User: The target is a putative LOV domain-containing protein from Embryophyta.

Target sequence: MISLTRIQQSFVLSDPNLPDMPIVYASDLFCDLTGYSREEVVGRNCRFLQGPDTDPEDVQKIREAVKEEQACTVKILNYRKDKTPFYNYLQVSPVRNCGGKVAFYVGVQLEMGEVDTDTSQETGMSAHAKQLGTVGLVRVAVRSLQGSGLRRTLKRTV

Starting minibinder sequence: MSIEEIALQYYEEFENTKFKSKEEALKFFEKYKPYFLEFVKKLKKDYSKVNDQSAIWFYDIFWELLELYGLEDEEVEKELALFLKYIEENF

Co-folded model of the target and the binder:
Amino acid sequence: MISLTRIQQSFVLSDPNLPDMPIVYASDLFCDLTGYSREEVVGRNCRFLQGPDTDPEDVQKIREAVKEEQACTVKILNYRKDKTPFYNYLQVSPVRNCGGKVAFYVGVQLEMGEVDTDTSQETGMSAHAKQLGTVGLVRVAVRSLQGSGLRRTLKRTV
Amino acid sequence: MSIEEIALQYYEEFENTKFKSKEEALKFFEKYKPYFLEFVKKLKKDYSKVNDQSAIWFYDIFWELLELYGLEDEEVEKELALFLKYIEENF
């Protein structure tokens, strides 16, 4: 069984079905990246990472994607707990249950420089492809926690 | 295109598509089913030659197409069960 705790990437899960879409899970690497403990992060909307120089157009892209229940990729300026800025190459993707309802949003982070582009030669895989890899792992892990890995089994049969 | 490049293209297309009907989901399913089965043949011959990321992407998408949109395909369902076992043993 794939466990969320074994996924060695920076990510969070947020619950859009709770008021203000709070983070309900944060990976260890997310906490390392941002400088916040898991206890400080769970229960808060991801916007707490934004700050004075965060481009409102990037914030709007995320808001629109969530409103439309669609994925988005955005390079957004965030701030660590110690107030140092960093560019977050962010992938936001829905994680759906049976019937197409969004159960969570996964947010996958990758720190990049201000002028960095989505080109990588280290693994033969682009930064975007790496982000989508994490999305896939998280989706499979969430489904495995539901007992069978199949969404149909969430509809209890007699 | 390599099977790995096809898996990425497939996953990106899925991420950007909100299927409006079972028929639309079926068209997408049929487009990529041959590539999934080709990937499975490679996996069965030598697991070390298959990109683990491609396995995750194929599993995620085909599982969701079958489960969420109610598609049925005994061949794909059998291979997804084998993928789940492979993923659980390697991730």

All structures and binding effects here are computed, and only experiments could confirm them.

The first trial is L68I in binder helix 3, where L68 rests against target C98 and G100. What happens?

Expert: It is predicted to be helpful and joins the parent sequence. I68 lies against target R96 instead, so a side chain that branches nearer the backbone may fit better beside that strand.

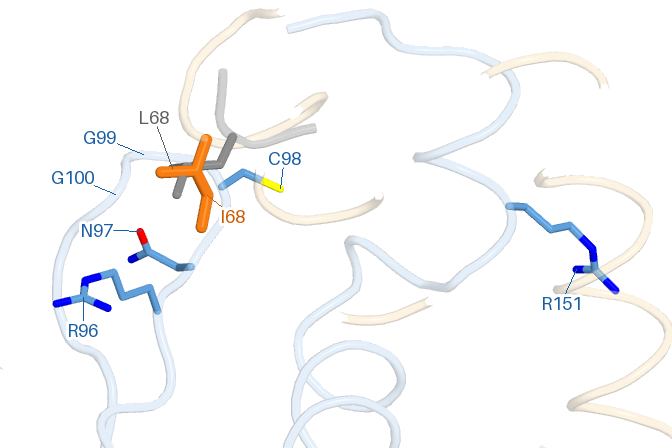
L68I near target R96, C98 and G100, with the old side chain gray, the new one orange and target residues blue. The close-ups each come from a single predicted structure, whose polar contacts are dashed; only those that persist from model to model count as bonds in the text.

User: What about L8F with Q53L? Binder L8, in helix 1, touches target A129, and Q53, in helix 3, touches target G133.

Expert: The pair scores about level with the parent sequence and is not kept. Both contacts persist, while F8 adds target H128 and L53 adds target M125. Binder L84 loses target L154, which may offset those gains.

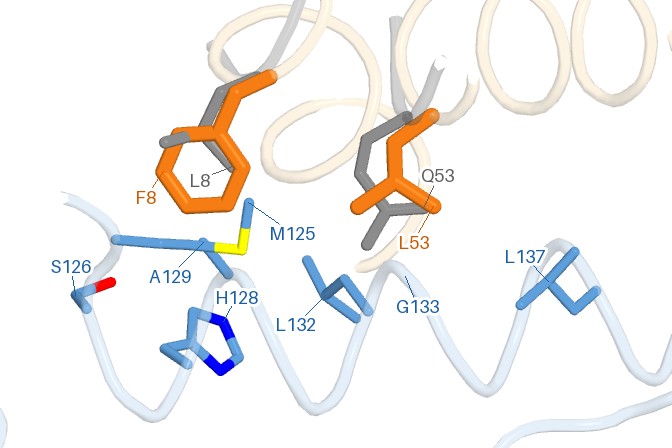
L8F and Q53L near target M125, H128, A129 and G133.

User: Next come K18Q and W57Y. Binder loop residue K18 grazes target E68 and Q70. W57, in helix 3, covers target A129, L132 and G133 and hydrogen-bonds to the L132 backbone.

Expert: This is expected to reduce affinity, so the parent sequence stands. Q18 hydrogen-bonds to target Q70. Y57 still meets target L132 and G133, but its hydrogen bond goes to the A129 backbone. The smaller, more polar ring may suit this helix less well, though neither substitution is isolated.

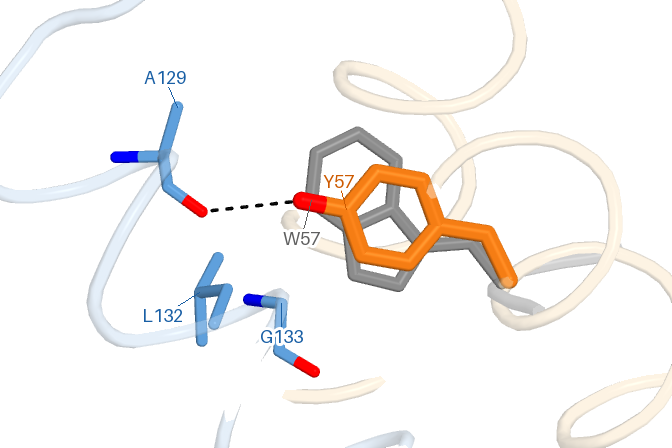
W57Y beside target A129, L132 and G133.

User: How do Y11M and E12H fare in helix 1? Y11 touches target L132 and hydrogen-bonds to target R139, while E12 leans on target H128.

Expert: The variant is far less likely to bind, by the model, and is dropped. Both new residues touch target L132, but the R139 bond and H128 contact disappear. Binder E15 also trades target A71 for L132. Losing the tyrosine hydroxyl is a plausible cause, although E12H could contribute.

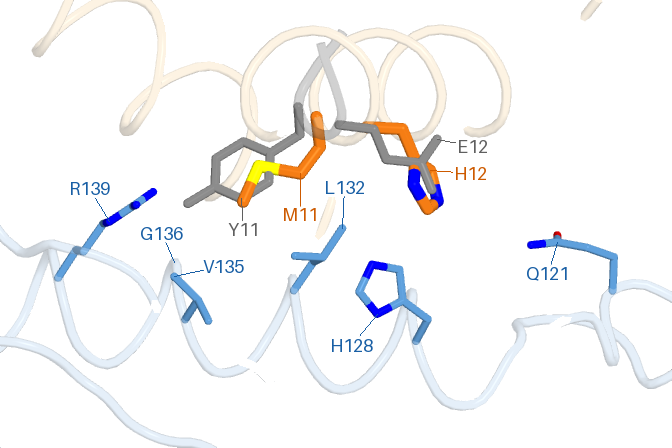
Y11M and E12H near target H128, L132 and R139.

User: Suppose binder K18, at the edge of target E68 and Q70, and W57, over target A129, L132 and G133, change through K18I and W57F?

Expert: Together they are predicted to be harmless, without earning a place in the parent sequence. I18 meets target Q70, and F57 keeps target L132 and G133 without a hydrogen bond. Binder Q53 gains a bond to the target A129 backbone, and binder E67 reaches target G149. These additions may compensate for the smaller ring.

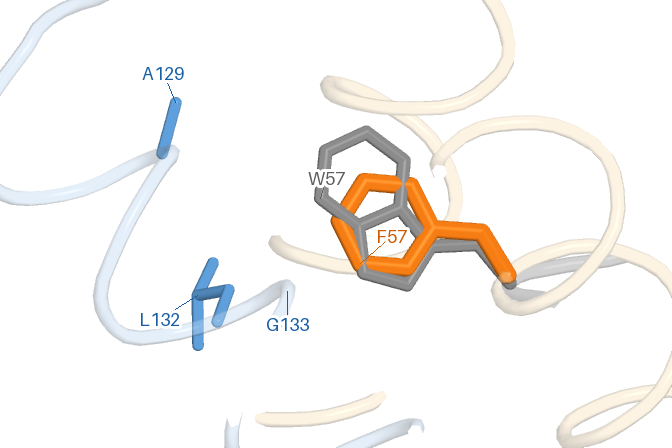
W57F beside target A129, L132 and G133.

User: And W57L alone, replacing that same ring and its bond to target L132?

Expert: It scores far below the parent sequence, so W57 stays. L57 only brushes target L132 and G133, and binder L84 loses target L154. New contacts from binder W63 and E67 do not rescue it. Glycine leaves the target backbone exposed, and a broad, flat ring probably covers it better than leucine can.

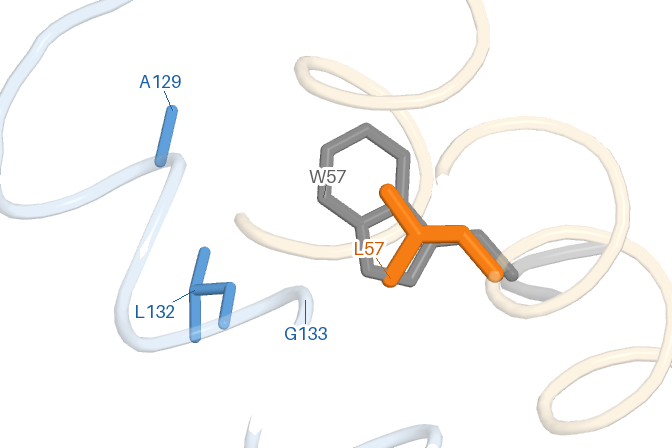
W57L beside target A129, L132 and G133.

User: In helix 3, I56 sits against target G136 and L137. What does I56Y do?

Expert: A large drop in affinity is expected, and it is rejected. Y56 touches the same residues. Binder F91 gains a backbone hydrogen bond to target R6, but binder Y59 and L84 lose target L150 and L154, respectively. Tyrosine may be too bulky here, shifting the neighboring interface.

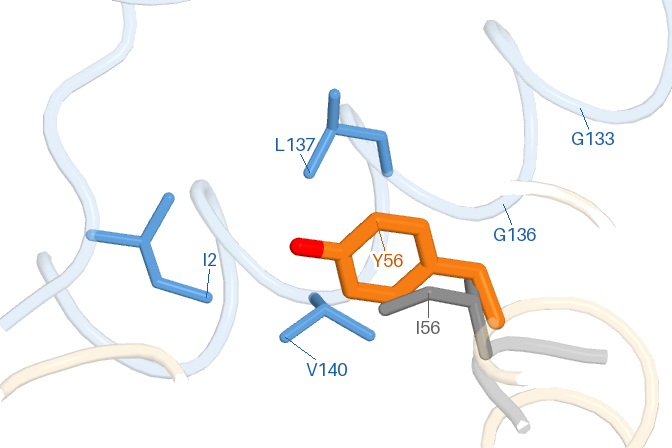
I56Y near target G136, L137 and V140.

User: What about Q53F, where the glutamine touches target G133?

Expert: By the model, this design is more likely to bind, and it becomes the parent sequence. F53 spans target M125, G133 and L137, while binder E67 picks up target G149. The ring seems to bridge nonpolar side chains across the glycine, reaching L137 as leucine at this position does not.

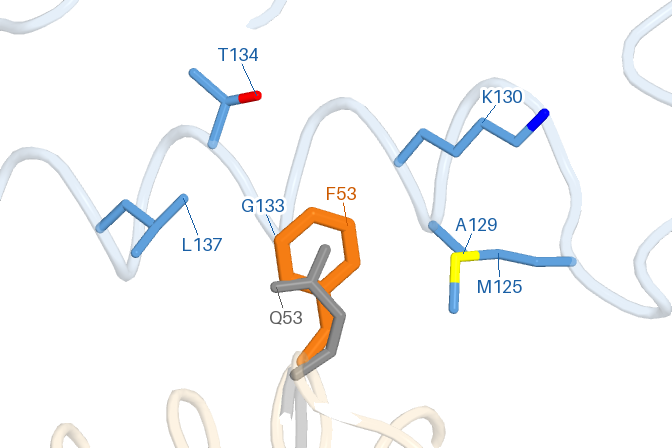
Q53F among target M125, G133 and L137.

User: F29, in binder helix 2, has no lasting contact with the target. How does F29A compare?

Expert: It is predicted to be neutral and is not carried forward. A29 also stays clear of the target. Binder I68 gains target N97 and C98, while binder L84 and F91 lose target L154 and I2, respectively, so the indirect shifts may cancel.

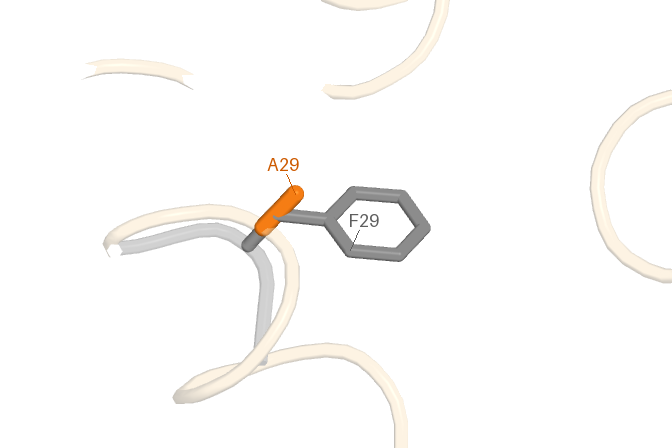
F29A, with no target residue close enough to draw.

User: Next are D52F and I56V in helix 3. D52 has no consistent target partner, and I56 contacts target G136 and L137.

Expert: The pair is expected to enhance affinity, and both enter the parent sequence. F52 reaches target L137, and V56 keeps the isoleucine's partners. Binder F91 gains target R6 and I7, though contacts with target G149 and L154 lapse. More nonpolar cover on L137, with a compact residue at 56, could explain the gain, but the credit cannot be divided.

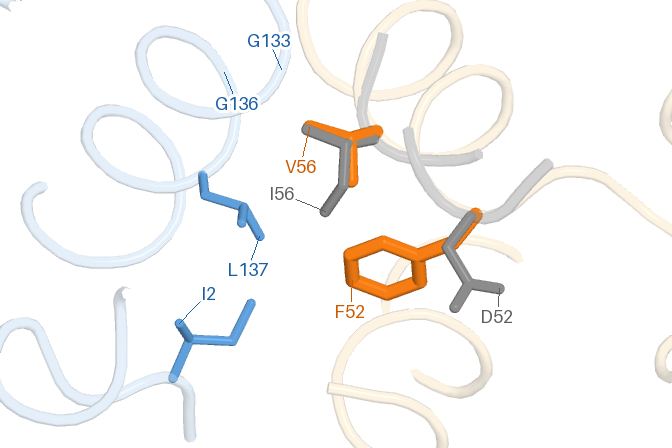
D52F and I56V near target I2, G136 and L137.

User: The binder's terminal F91 touches target I2, R6, I7 and L137, and its backbone hydrogen-bonds to R6. What follows from F91I?

Expert: Predicted binding hardly changes, and F91 stays. I91 retains only the packing against target R6 and L137. Binder E88 takes up target I2 and a backbone bond to R6, perhaps making up the difference.

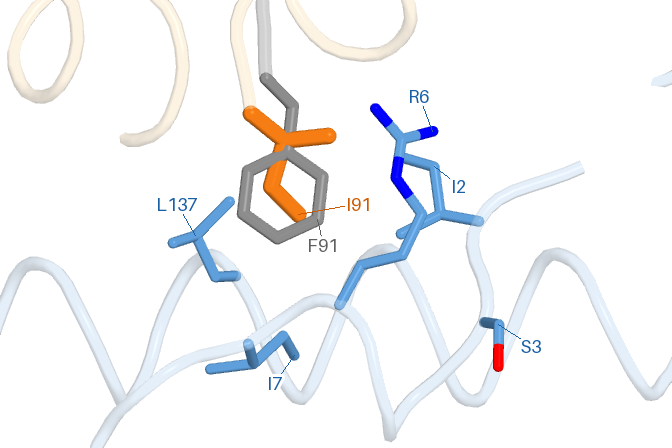
F91I near target I2, R6, I7 and L137.

User: And E12V? In the current parent sequence, E12 lies against target L132.

Expert: It scores about the same and is not adopted. V12 scarcely reaches target L132, suggesting that this contact matters little. That also points tentatively to Y11M as the costly half of the earlier pair.

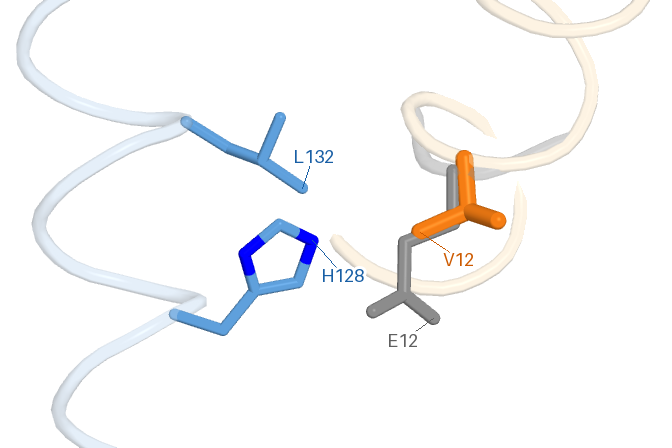
E12V near target H128 and L132.

User: D60, in helix 3, forms salt bridges with target R139 and R143. What is the effect of D60E?

Expert: It is predicted to be very harmful, so D60 remains. E60 presses on target G136, R139 and V140 but bridges only to R143, and binder E64 stops packing against that arginine. The charge is unchanged, so the extra methylene probably puts the carboxylate out of position to pair with both.

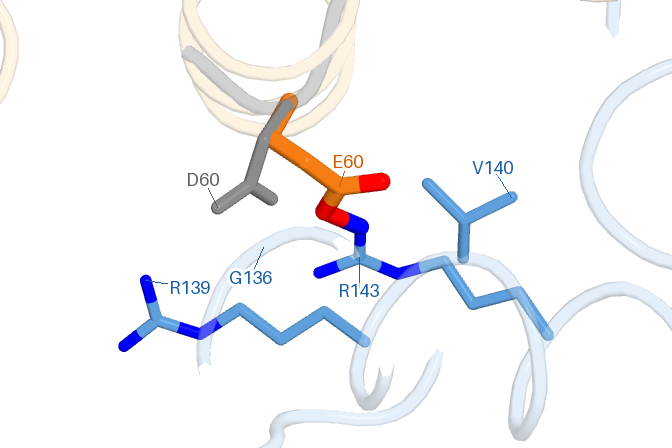
D60E beside target R139, V140 and R143.

User: What about Y59N with E64W, in the same helix? Y59 contacts target V140, and E64 forms a salt bridge with target R143.

Expert: The model makes this variant much less likely to bind, and it is discarded. N59 only skims target V140 and R143, while W64 gives up the salt bridge and lies on target R96. Binder I68 loses R96, and binder E15 loses its bond to target S93. Lost nonpolar cover, lost charge pairing or both may be responsible.

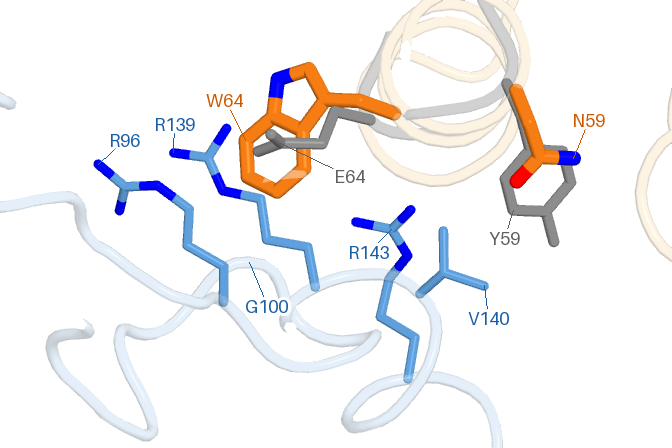
Y59N and E64W near target R96, V140 and R143.

User: How about Y10A in helix 1 with F83L in helix 4? Neither original residue has a stable target contact.

Expert: This pair scores above the parent sequence and is kept. Neither new residue engages the target steadily, so the contacts do not explain the gain.

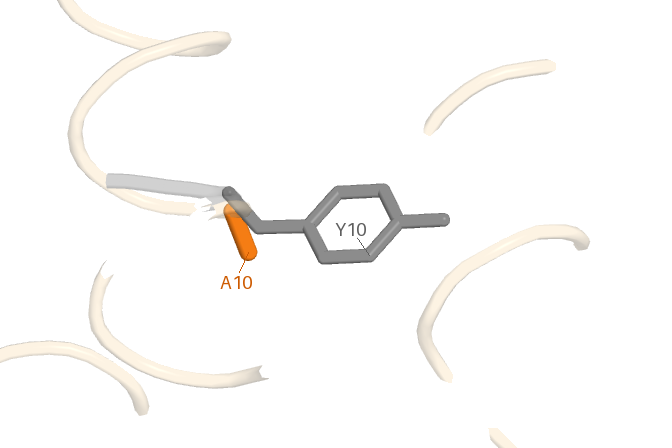
Y10A, with no target residue close enough to draw.

User: Which design comes out best overall?

Expert: The one carrying Y10A, D52F, Q53F, I56V, L68I and F83L. It scores far above the start, and its interface is predicted with confidence.

Its sequence: MSIEEIALQAYEEFENTKFKSKEEALKFFEKYKPYFLEFVKKLKKDYSKVNFFSAVWFYDIFWELLEIYGLEDEEVEKELALLLKYIEENF

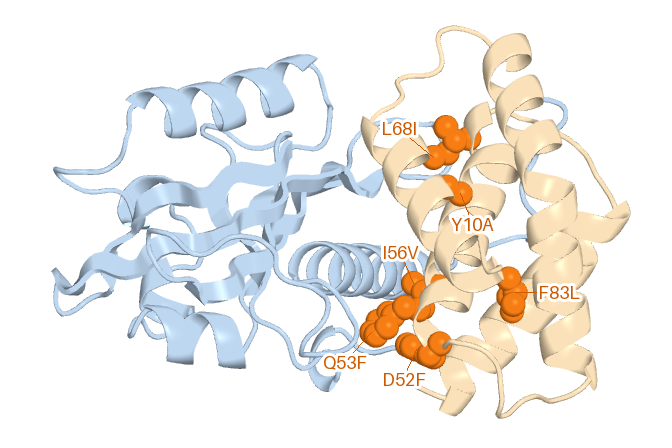
The final complex, with the target pale blue, the binder pale orange and side chains that differ from the start as orange spheres.

User: What does this target want from a binder?

Expert: The predictions favor nonpolar cover along the target helix from A129 to V140, supplied mainly by binder helix 3. That means aromatic rings at 53 and 57, probably also at 52 and 59, and compact valine or isoleucine at 56. Target R139 and R143 call for well-placed polar partners: aspartate at binder 60, apparently supported by tyrosine at 11 and glutamates at 15 and 64. Isoleucine is favored over leucine at binder 68, while 12, 29 and 91 tolerate the substitutions tried.

The predictions argue against leucine at 57, a bulky ring at 56 and a longer acid at 60. On the less direct evidence of paired substitutions, they also discourage removing the hydroxyl at 11, or the ring at 59 together with the charge at 64.